# A nanobody against the helicase HrpB, swap by swap

The target was the bacterial ATP-dependent helicase HrpB, possibly a single domain of it: MPSGSRVRVDYADPAAPVLAVKLQETFGWADAPRVAGGRVPVLLHLLSPAGRPVAVTADLASFWRTGYPQVRAELRGRYPRHPWPEDPTTAEPTRRAAPRRR

The starting binder was a 113-residue nanobody: QVQLQESGGGLVQPGGSLRLSCAASGTTVEDDYFGWYRQAPGKERELVASITDLGFTNYAESVEGRFTISRDNVKNTLYLQMNSLKPEDTAMYYCRDFTSKSWGQGTQVTVSS

A model of the two together, with the target as the first chain:
């Protein structure tokens, strides 16, 4: 679990906790976080900069490979000031928005 | 109250295809976001496909390229097209409305070698 994160995990279904988070805050993650001592993976609701879901997944690695390219292609024109790295798993998230890279 | 009714399951040979349907009432499939889960005997329920209200889809690695989630806003129905089926796809399949947190009753898919 990321230390210092104020991420709100929804435990309404304790067997399937939900984490809603903006997509850019997950850059650098290889896998979804786990709860309950690492035994329970969270279901991710990945959000656009405007807070609307652009993916629902329990398999973040698969999303980075196959889903993220489609989301990036669709949304970077609408949100040109947000970072849209080609390889988000090597991008570094920060407490502030990550600097844009060329 | 959101209600979801799955159908289209059955027995199929490896390599075959099935299309599952999830008829929704109490909501519109265009307004909510949905997923298909499956549960094999002795295993936990797993998400295999999802679609957001904006139309973005996502798939588990184990079904990528073989399964396609879609919706028909006129019939208010969610679909899962399952191609190139394998014995490991054998499971009870459930649809879920992530917005209302509702589940369907499930439809059995059996892929026998």
């Amino acid at each position: 679990m990321p230390s210092g994160s104020r991420v709100r995990v929804d435990y309404a279904d304790p067997a399937a906790p939900v984490l809603a988070v903006k997509l850019q805050e997950t850059f650098g993650w290889a896998d979804a976080p786990r709860v309950a001592g690492g035994r329970v993976p969270v279901l991710l609701h990945l959000l656009s900069p405007a807070g609307r879901p652009v993916a629902v997944t329990a398999d973040l690695a698969s999303f980075w490979r196959t889903g993220y390219p489609q989301v990036r292609a669709e949304l970077r024109g609408r949100y040109p000031r947000h970072p849209w790295p080609e390889d988000p798993t090597t991008a570094e998230p920060t407490r502030r928005a990550a600097p844009r890279r060329r | 109250q959101v209600q979801l009714q799955e159908s289209g399951g059955g027995l199929v040979q490896p390599g075959g295809s099935l299309r599952l349907s999830c008829a929704a009432s109490g909501t519109t499939v265009e307004d909510d976001y949905f997923g298909w889960y499956r549960q094999a005997p002795g295993k936990e329920r797993e998400l295999v496909a999802s679609i957001t209200d904006l139309g973005f889809t996502n798939y588990a690695e184990s079904v990528e390229g073989r399964f396609t989630i879609s919706r028909d806003n006129v019939k208010n129905t969610l679909y899962l097209q399952m191609n190139s089926l394998k014995p490991e796809d054998t499971a009870m399949y459930y649809c879920r409305d992530f917005t209302s947190k509702s589940w369907g009753q499930g439809t059995q898919v059996t892929v026998s070698s």

The site on the target centred on a strand running from Val54 to Thr57, with Leu43 and His45 on another strand. Loops contributed Asp13, Arg52, Pro53, Ala58 and Asp59, and helical residues from Ser62 to Leu75 completed the surface.

Every structure and every change in binding described here was computed, and none was measured. Each step applied one or more swaps to the best design so far, called the parent, and was compared with it. Residues are numbered sequentially along each chain, without an antibody numbering scheme.

## 1. Phenylalanine 56 to arginine

In the binder's CDR2, phenylalanine 56 was changed to arginine. The ring had rested against target Val54, Val71, Glu74 and Leu75.

Computed binding fell sharply, and the parent stayed. The variant could not be placed reliably on the target, probably because a charged side chain suited this largely nonpolar patch poorly.

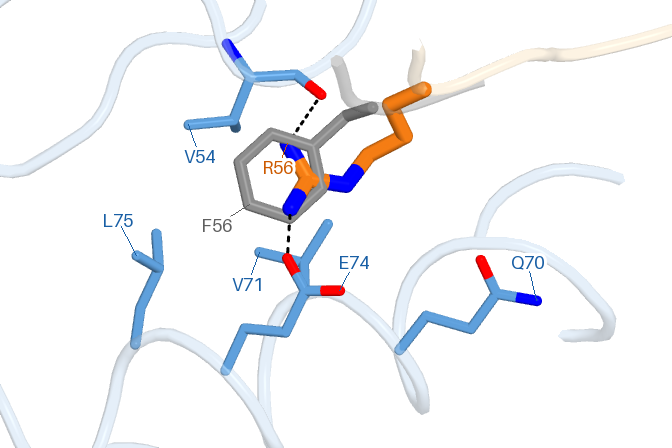
Phenylalanine 56 to arginine beside Val54, Gln70, Val71, Glu74 and Leu75, with the old side chain gray, the new one orange and target residues blue. Dashes in these pictures mark polar contacts in a single prediction; the text follows the consensus of the predictions, so the two can differ.

## 2. Threonine 52 to tryptophan, tyrosine 59 to histidine

Two CDR2 swaps came together: threonine 52 to tryptophan and tyrosine 59 to histidine. The threonine had hydrogen-bonded to the backbone of target Pro53 and lain against Pro53, Val54 and Ala55. The tyrosine's backbone had bonded to target Ser62.

Predicted binding was far weaker, and both swaps were dropped. No dependable complex emerged. Tryptophan may have been too large to sit against the strand, though neither swap was tested alone.

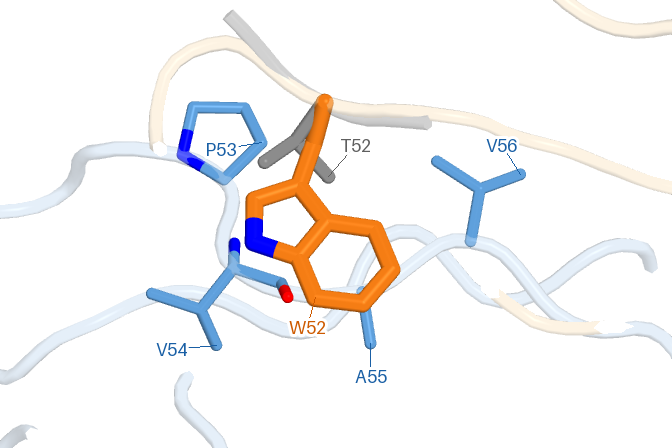
Threonine 52 to tryptophan, with target Pro53, Val54, Ala55 and Val56.

## 3. Arginine 96 to asparagine

Arginine 96 in CDR3, which had only grazed target Asp13, became asparagine.

Computed binding held about level, so the parent remained. The asparagine made no lasting target contact, and binder Thr52 lost its hydrogen bond to target Pro53. The arginine's marginal contact had apparently been worth little.

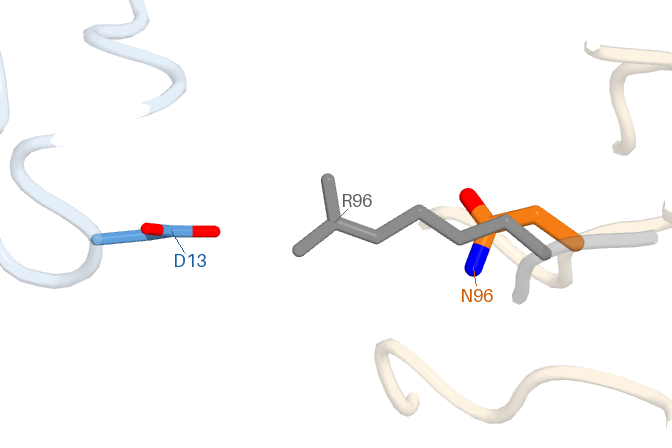
Arginine 96 to asparagine, with target Asp13.

## 4. Aspartate 53 to threonine

Aspartate 53 in CDR2 had formed a salt bridge with target Arg52. It was swapped for threonine.

Predicted binding hardly changed, and the swap was not kept. Threonine only brushed the arginine, while binder Phe98 gained contact with target His45. That gain may have offset the loss, or the bridge may have contributed little, as is common for charge pairs exposed to water.

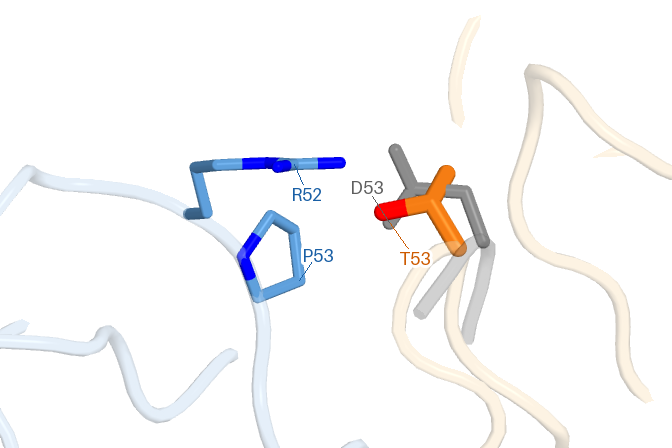
Aspartate 53 to threonine, with target Arg52 and Pro53.

## 5. Tyrosine 33 to glutamine

This step changed tyrosine 33 in CDR1 to glutamine. The tyrosine had hydrogen-bonded to target His45 and pressed against His45, Pro53 and Val56.

Computed binding went up, and this design became the parent. Glutamine kept the contacts with target Pro53 and Val56 but gave up His45, and binder Asn58 lost a hydrogen bond to target Thr57. These losses did not explain the gain. A slimmer, more flexible side chain may simply have fitted more easily.

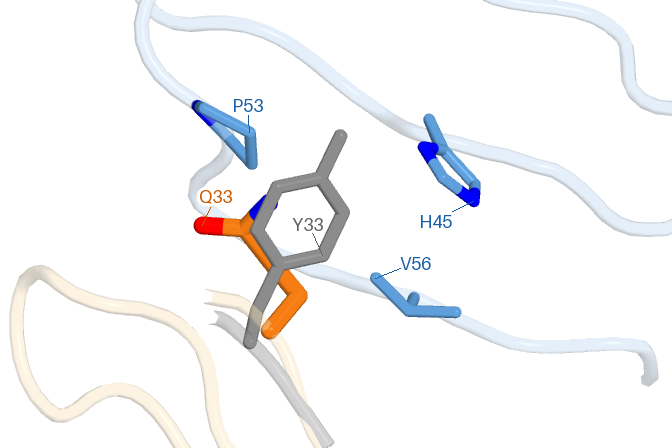
Tyrosine 33 to glutamine, with target His45, Pro53 and Val56.

## 6. Glutamine 33 to valine, leucine 54 to asparagine

Glutamine 33 became valine, and leucine 54 in CDR2 became asparagine. The glutamine had touched target Pro53 and Val56, and the leucine had leaned on target Arg52.

The pair weakened predicted binding and was discarded. Valine retained both contacts, asparagine scarcely reached the arginine, and binder Asn58 settled against target Phe63. Losing the leucine's nonpolar contact was a plausible cause, but the valine could have shared the blame.

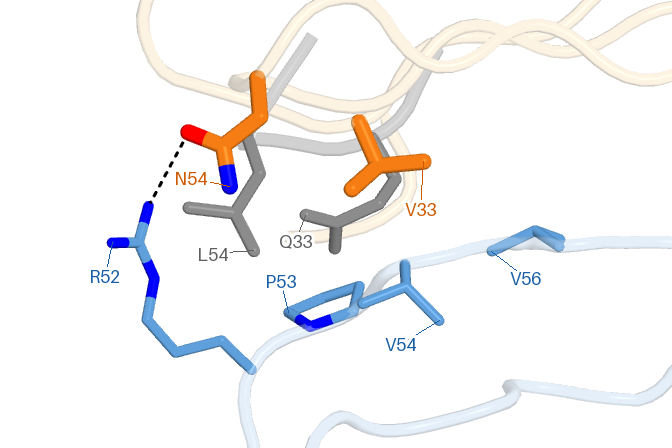
Glutamine 33 to valine and leucine 54 to asparagine, with target Arg52, Pro53, Val54 and Val56.

## 7. Threonine 57 to valine

The binder's threonine 57, in CDR2, had made only glancing contact with target Gln70. It was replaced by valine.

There was no real shift in computed binding, and the parent stood. Valine, similar in shape but lacking the hydroxyl, had no persistent target contact. That hydroxyl therefore seemed dispensable.

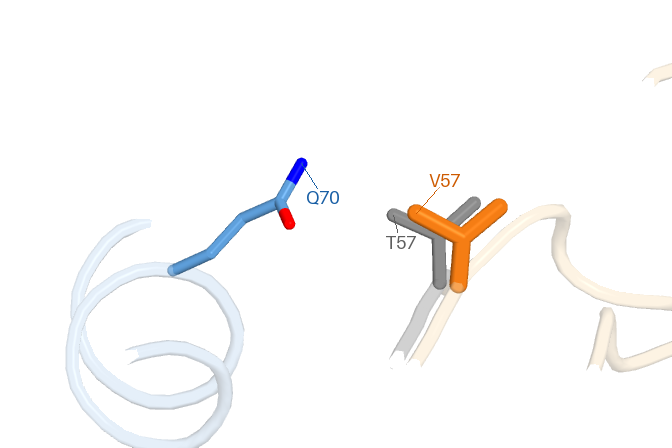
Threonine 57 to valine, with target Gln70.

## 8. Threonine 52 to aspartate, asparagine 58 to phenylalanine

Threonine 52 was changed to aspartate, and asparagine 58, also in CDR2, to phenylalanine. The threonine had held its backbone bond and close contacts along target Pro53 to Ala55. The asparagine had lightly touched target Val54, Ala55, Val56, Phe63 and Gly67.

Computed binding dropped steeply, and neither swap survived. The binder's position became uncertain. Aspartate may have buried a charge against the strand, phenylalanine may have crowded its neighbours, or both.

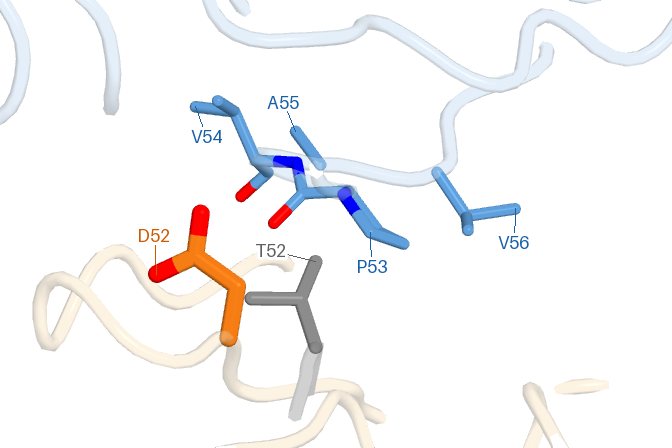
Threonine 52 to aspartate, with target Pro53, Val54, Ala55 and Val56.

## 9. Asparagine 58 to proline

Asparagine 58, with its faint contacts to the target's strand and helix, was next swapped for proline.

Predicted binding was much the same, leaving the parent in place. Proline nestled against target Ala55, Thr57 and Phe63. Target Val54 also gained a backbone hydrogen bond from binder Thr52 and a contact with binder Leu54. The added contacts brought no net benefit, perhaps because proline also constrained the binder's backbone.

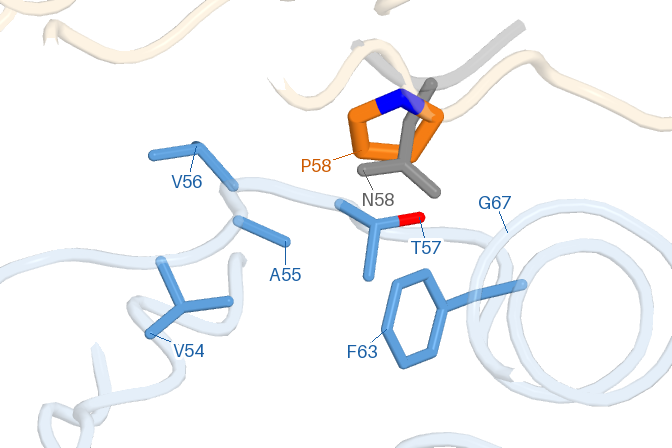
Asparagine 58 to proline, with target Val54 to Thr57, Phe63 and Gly67.

## 10. Asparagine 58 to alanine

The same asparagine 58, loosely bordered by target Val54 to Val56, Phe63 and Gly67, became alanine.

Predicted binding was stronger, and alanine joined Gln33 in the new parent. It only skimmed target Val56, Thr57 and Phe63, so new contacts did not account for the result. Alanine may have removed a poorly satisfied polar group without imposing proline's constraints.

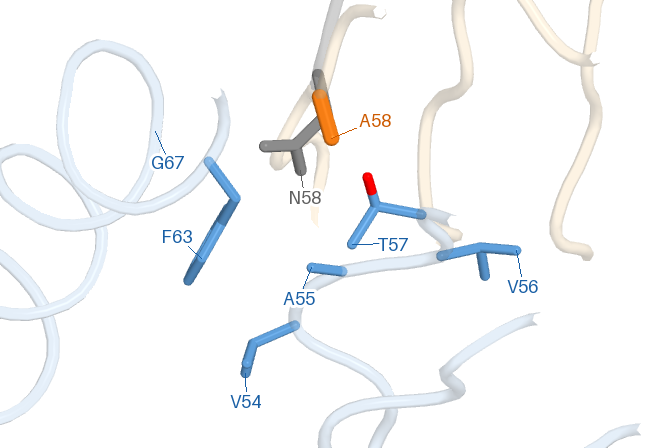
Asparagine 58 to alanine, with target Val54 to Thr57, Phe63 and Gly67.

## 11. Threonine 52 to tryptophan, phenylalanine 56 to leucine

Threonine 52 to tryptophan was paired with phenylalanine 56 to leucine. The threonine had been bonded to target Pro53 and tucked against Pro53 to Ala55. The phenylalanine had covered target Val54, Gln70, Val71, Glu74 and Leu75.

Computed binding went far down, and the pair was set aside. No trustworthy arrangement was found. Since tryptophan had also been present in step 2, the result said little about leucine itself.

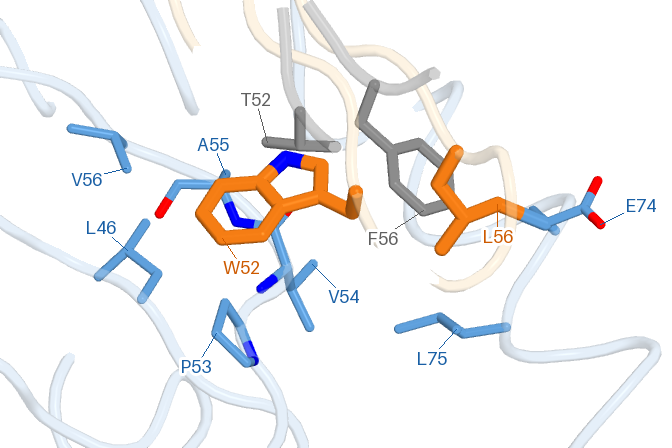
Threonine 52 to tryptophan and phenylalanine 56 to leucine, with target Leu46, Pro53 to Val56, Glu74 and Leu75.

## 12. Threonine 28 to aspartate

Threonine 28 in CDR1, which had no regular contact with the target, was changed to aspartate.

The swap left predicted binding essentially unchanged and was not carried forward. Aspartate also stayed clear of the target, presumably too distant for its charge to matter.

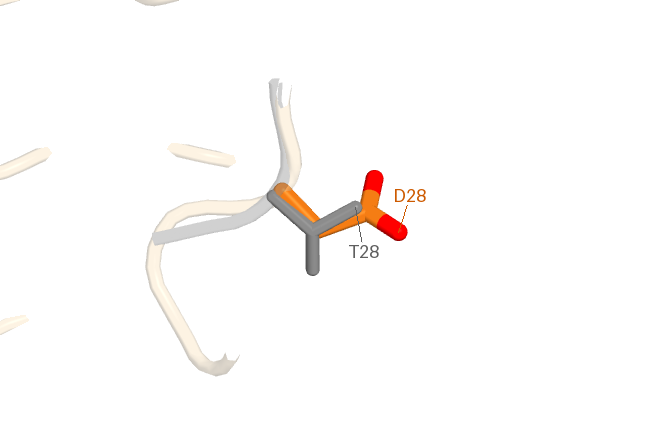
Threonine 28 to aspartate, with no target residue near enough to draw.

## 13. Tyrosine 59 to threonine

Tyrosine 59, whose backbone had hydrogen-bonded to target Ser62, became threonine.

Computed binding stayed about where it was, and the parent was retained. Threonine made the same bond. Because that bond came from the main chain, the aromatic ring was apparently not needed.

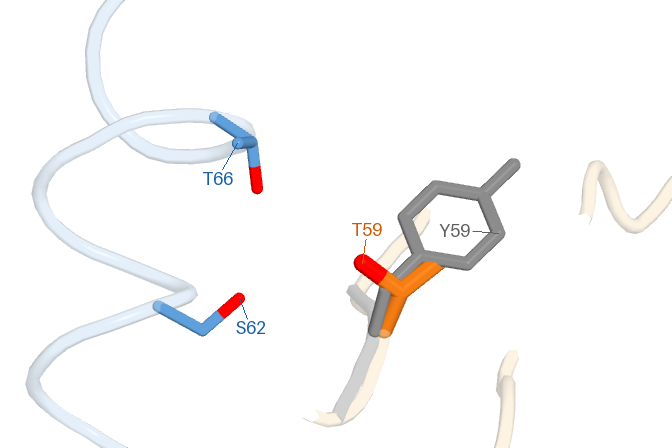
Tyrosine 59 to threonine, with target Ser62 and Thr66.

## 14. Threonine 52 to leucine, leucine 54 to tryptophan

Here threonine 52 became leucine and leucine 54 became tryptophan. The threonine had fitted along target Pro53 to Ala55, bonded to the Pro53 backbone, while the leucine had lain against target Arg52.

Predicted binding was much weaker, so the parent stayed. The complex had no reliable geometry. Both swaps added bulk, and leucine could not replace threonine's hydroxyl bond, so either or both could have disturbed the fit.

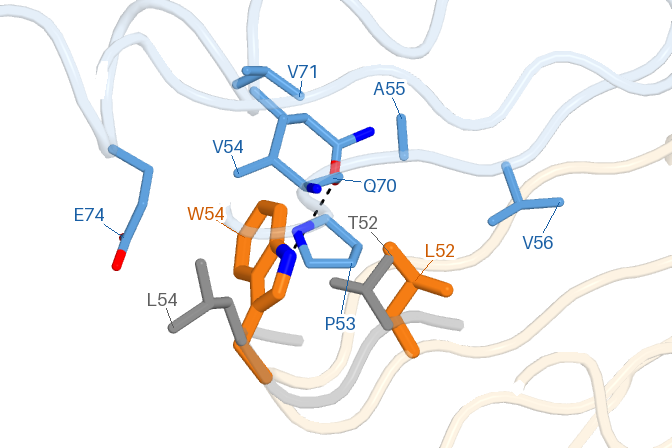
Threonine 52 to leucine and leucine 54 to tryptophan, with target Pro53 to Val56, Gln70, Val71 and Glu74.

## 15. Glutamine 33 to tyrosine

Glutamine 33, in contact with target Pro53 and Val56, was changed back to tyrosine, now alongside binder Ala58.

Computed binding went down, and glutamine was kept. Tyrosine touched only target Pro53, and binder Phe98 lost its contact with target Leu43. This agreed with step 5 and suggested that the ring hindered seating on the strands.

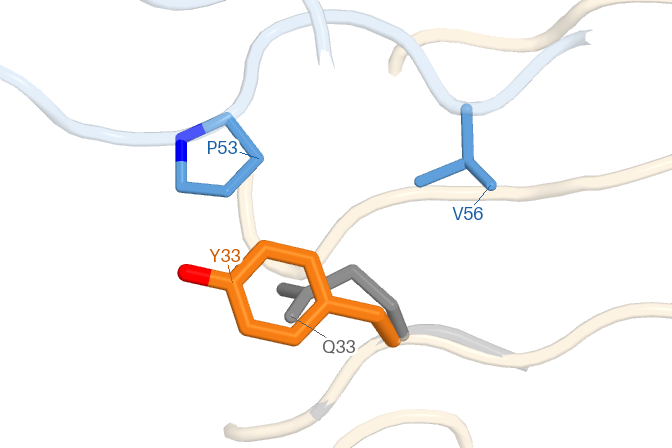
Glutamine 33 to tyrosine, with target Pro53 and Val56.

## 16. Tyrosine 59 to valine, threonine 99 to aspartate

Tyrosine 59 was swapped for valine, and threonine 99 in CDR3 for aspartate. The tyrosine had made its backbone bond to target Ser62, whereas the threonine had no consistent target contact.

Together they strengthened predicted binding, and both entered the parent. Valine preserved the backbone bond, and aspartate remained off the target. The contacts offered no explanation, and neither swap could be credited alone.

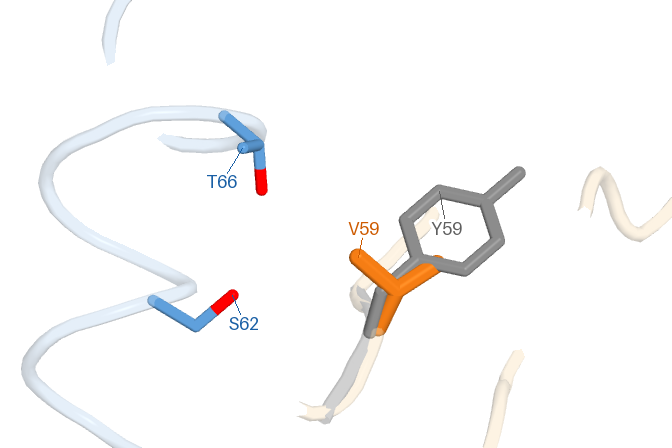
Tyrosine 59 to valine, with target Ser62 and Thr66.

## 17. Threonine 52 to tyrosine, phenylalanine 98 to tyrosine

Threonine 52 and CDR3's phenylalanine 98 both became tyrosine. The threonine had bonded to target Pro53 and lined Pro53 to Ala55, and the phenylalanine had sat against target Leu43 and Val56.

A large fall in computed binding followed, and both swaps were rejected. The binder's placement was again unresolved. Crowding at position 52 was a likely cause, though a new hydroxyl at 98 might also have sat badly among nonpolar neighbours.

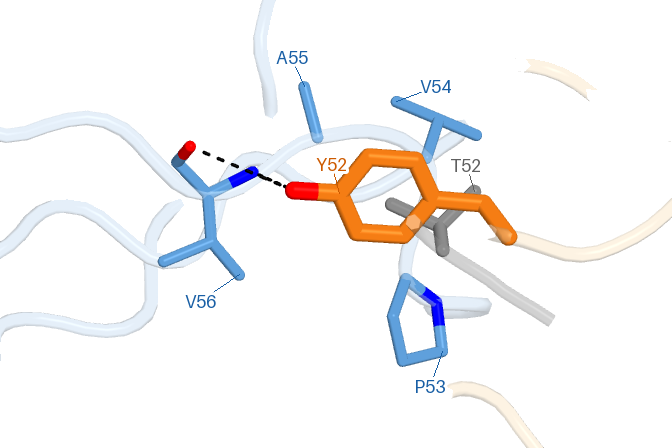
Threonine 52 to tyrosine, with target Pro53, Val54, Ala55 and Val56.

## 18. Phenylalanine 56 to arginine

Phenylalanine 56 to arginine was tried in the current parent, where the ring had spanned target Val54, Gln70, Val71, Glu74 and Leu75.

Predicted binding was far weaker, and the parent stood. Arginine touched target Val54 and formed a salt bridge with Glu74, but lost the other contacts, and binder Thr52 lost its bond to target Pro53. The charge pair apparently could not replace the ring's broad nonpolar contact.

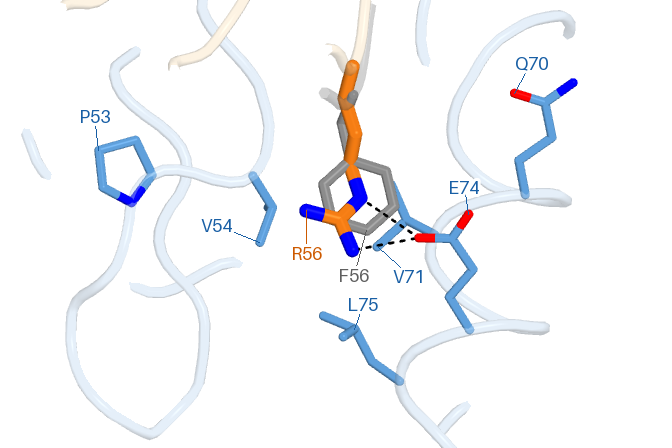
Phenylalanine 56 to arginine, with target Pro53, Val54, Gln70, Val71, Glu74 and Leu75.

## The resulting design

The best design was the one from step 16: QVQLQESGGGLVQPGGSLRLSCAASGTTVEDDQFGWYRQAPGKERELVASITDLGFTAVAESVEGRFTISRDNVKNTLYLQMNSLKPEDTAMYYCRDFDSKSWGQGTQVTVSS

It carried tyrosine 33 to glutamine, asparagine 58 to alanine, tyrosine 59 to valine and threonine 99 to aspartate. Its predicted binding was far stronger than the starting design's, and its interface was modelled with confidence.

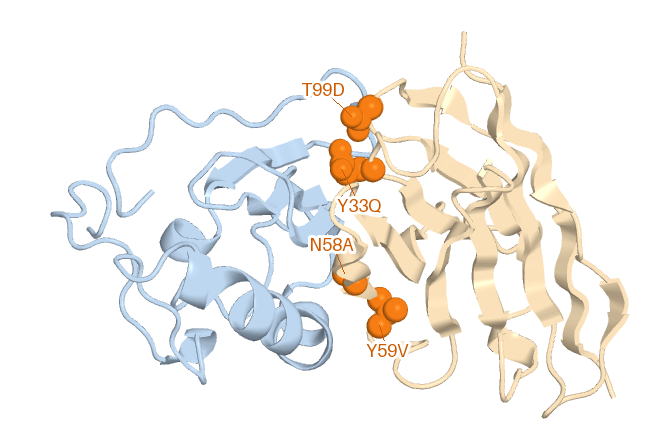
The final complex, with the target pale blue, the binder pale orange and side chains that differ from the start as orange spheres.

## What the target wanted

The predictions favored an interface built around CDR2. Binder Ser50 and Thr52 supplied small hydroxyl side chains that bonded to the target backbone at Val56 and Pro53. Binder Phe56 covered the patch formed by target Val54, Val71 and Leu75, binder Phe98 met target Leu43 and Val56, and binder Leu54 lay along target Arg52. Framework Glu64 of the binder added polar contacts with target Ser62 and Arg65. Like Ser50, it was never varied.

Around that core, the predictions preferred less bulk: glutamine over tyrosine at binder position 33, and alanine over asparagine at 58. Position 59 bonded through its backbone and accepted smaller side chains, with valine favored in company with Asp99. Binder positions 28, 53, 57 and 96 tolerated the swaps tried.

The changes to avoid were arginine at binder position 56, even with a salt bridge available, and probably bulk or charge at 52. Every design that replaced Thr52 had far weaker predicted binding, although each also carried a second swap.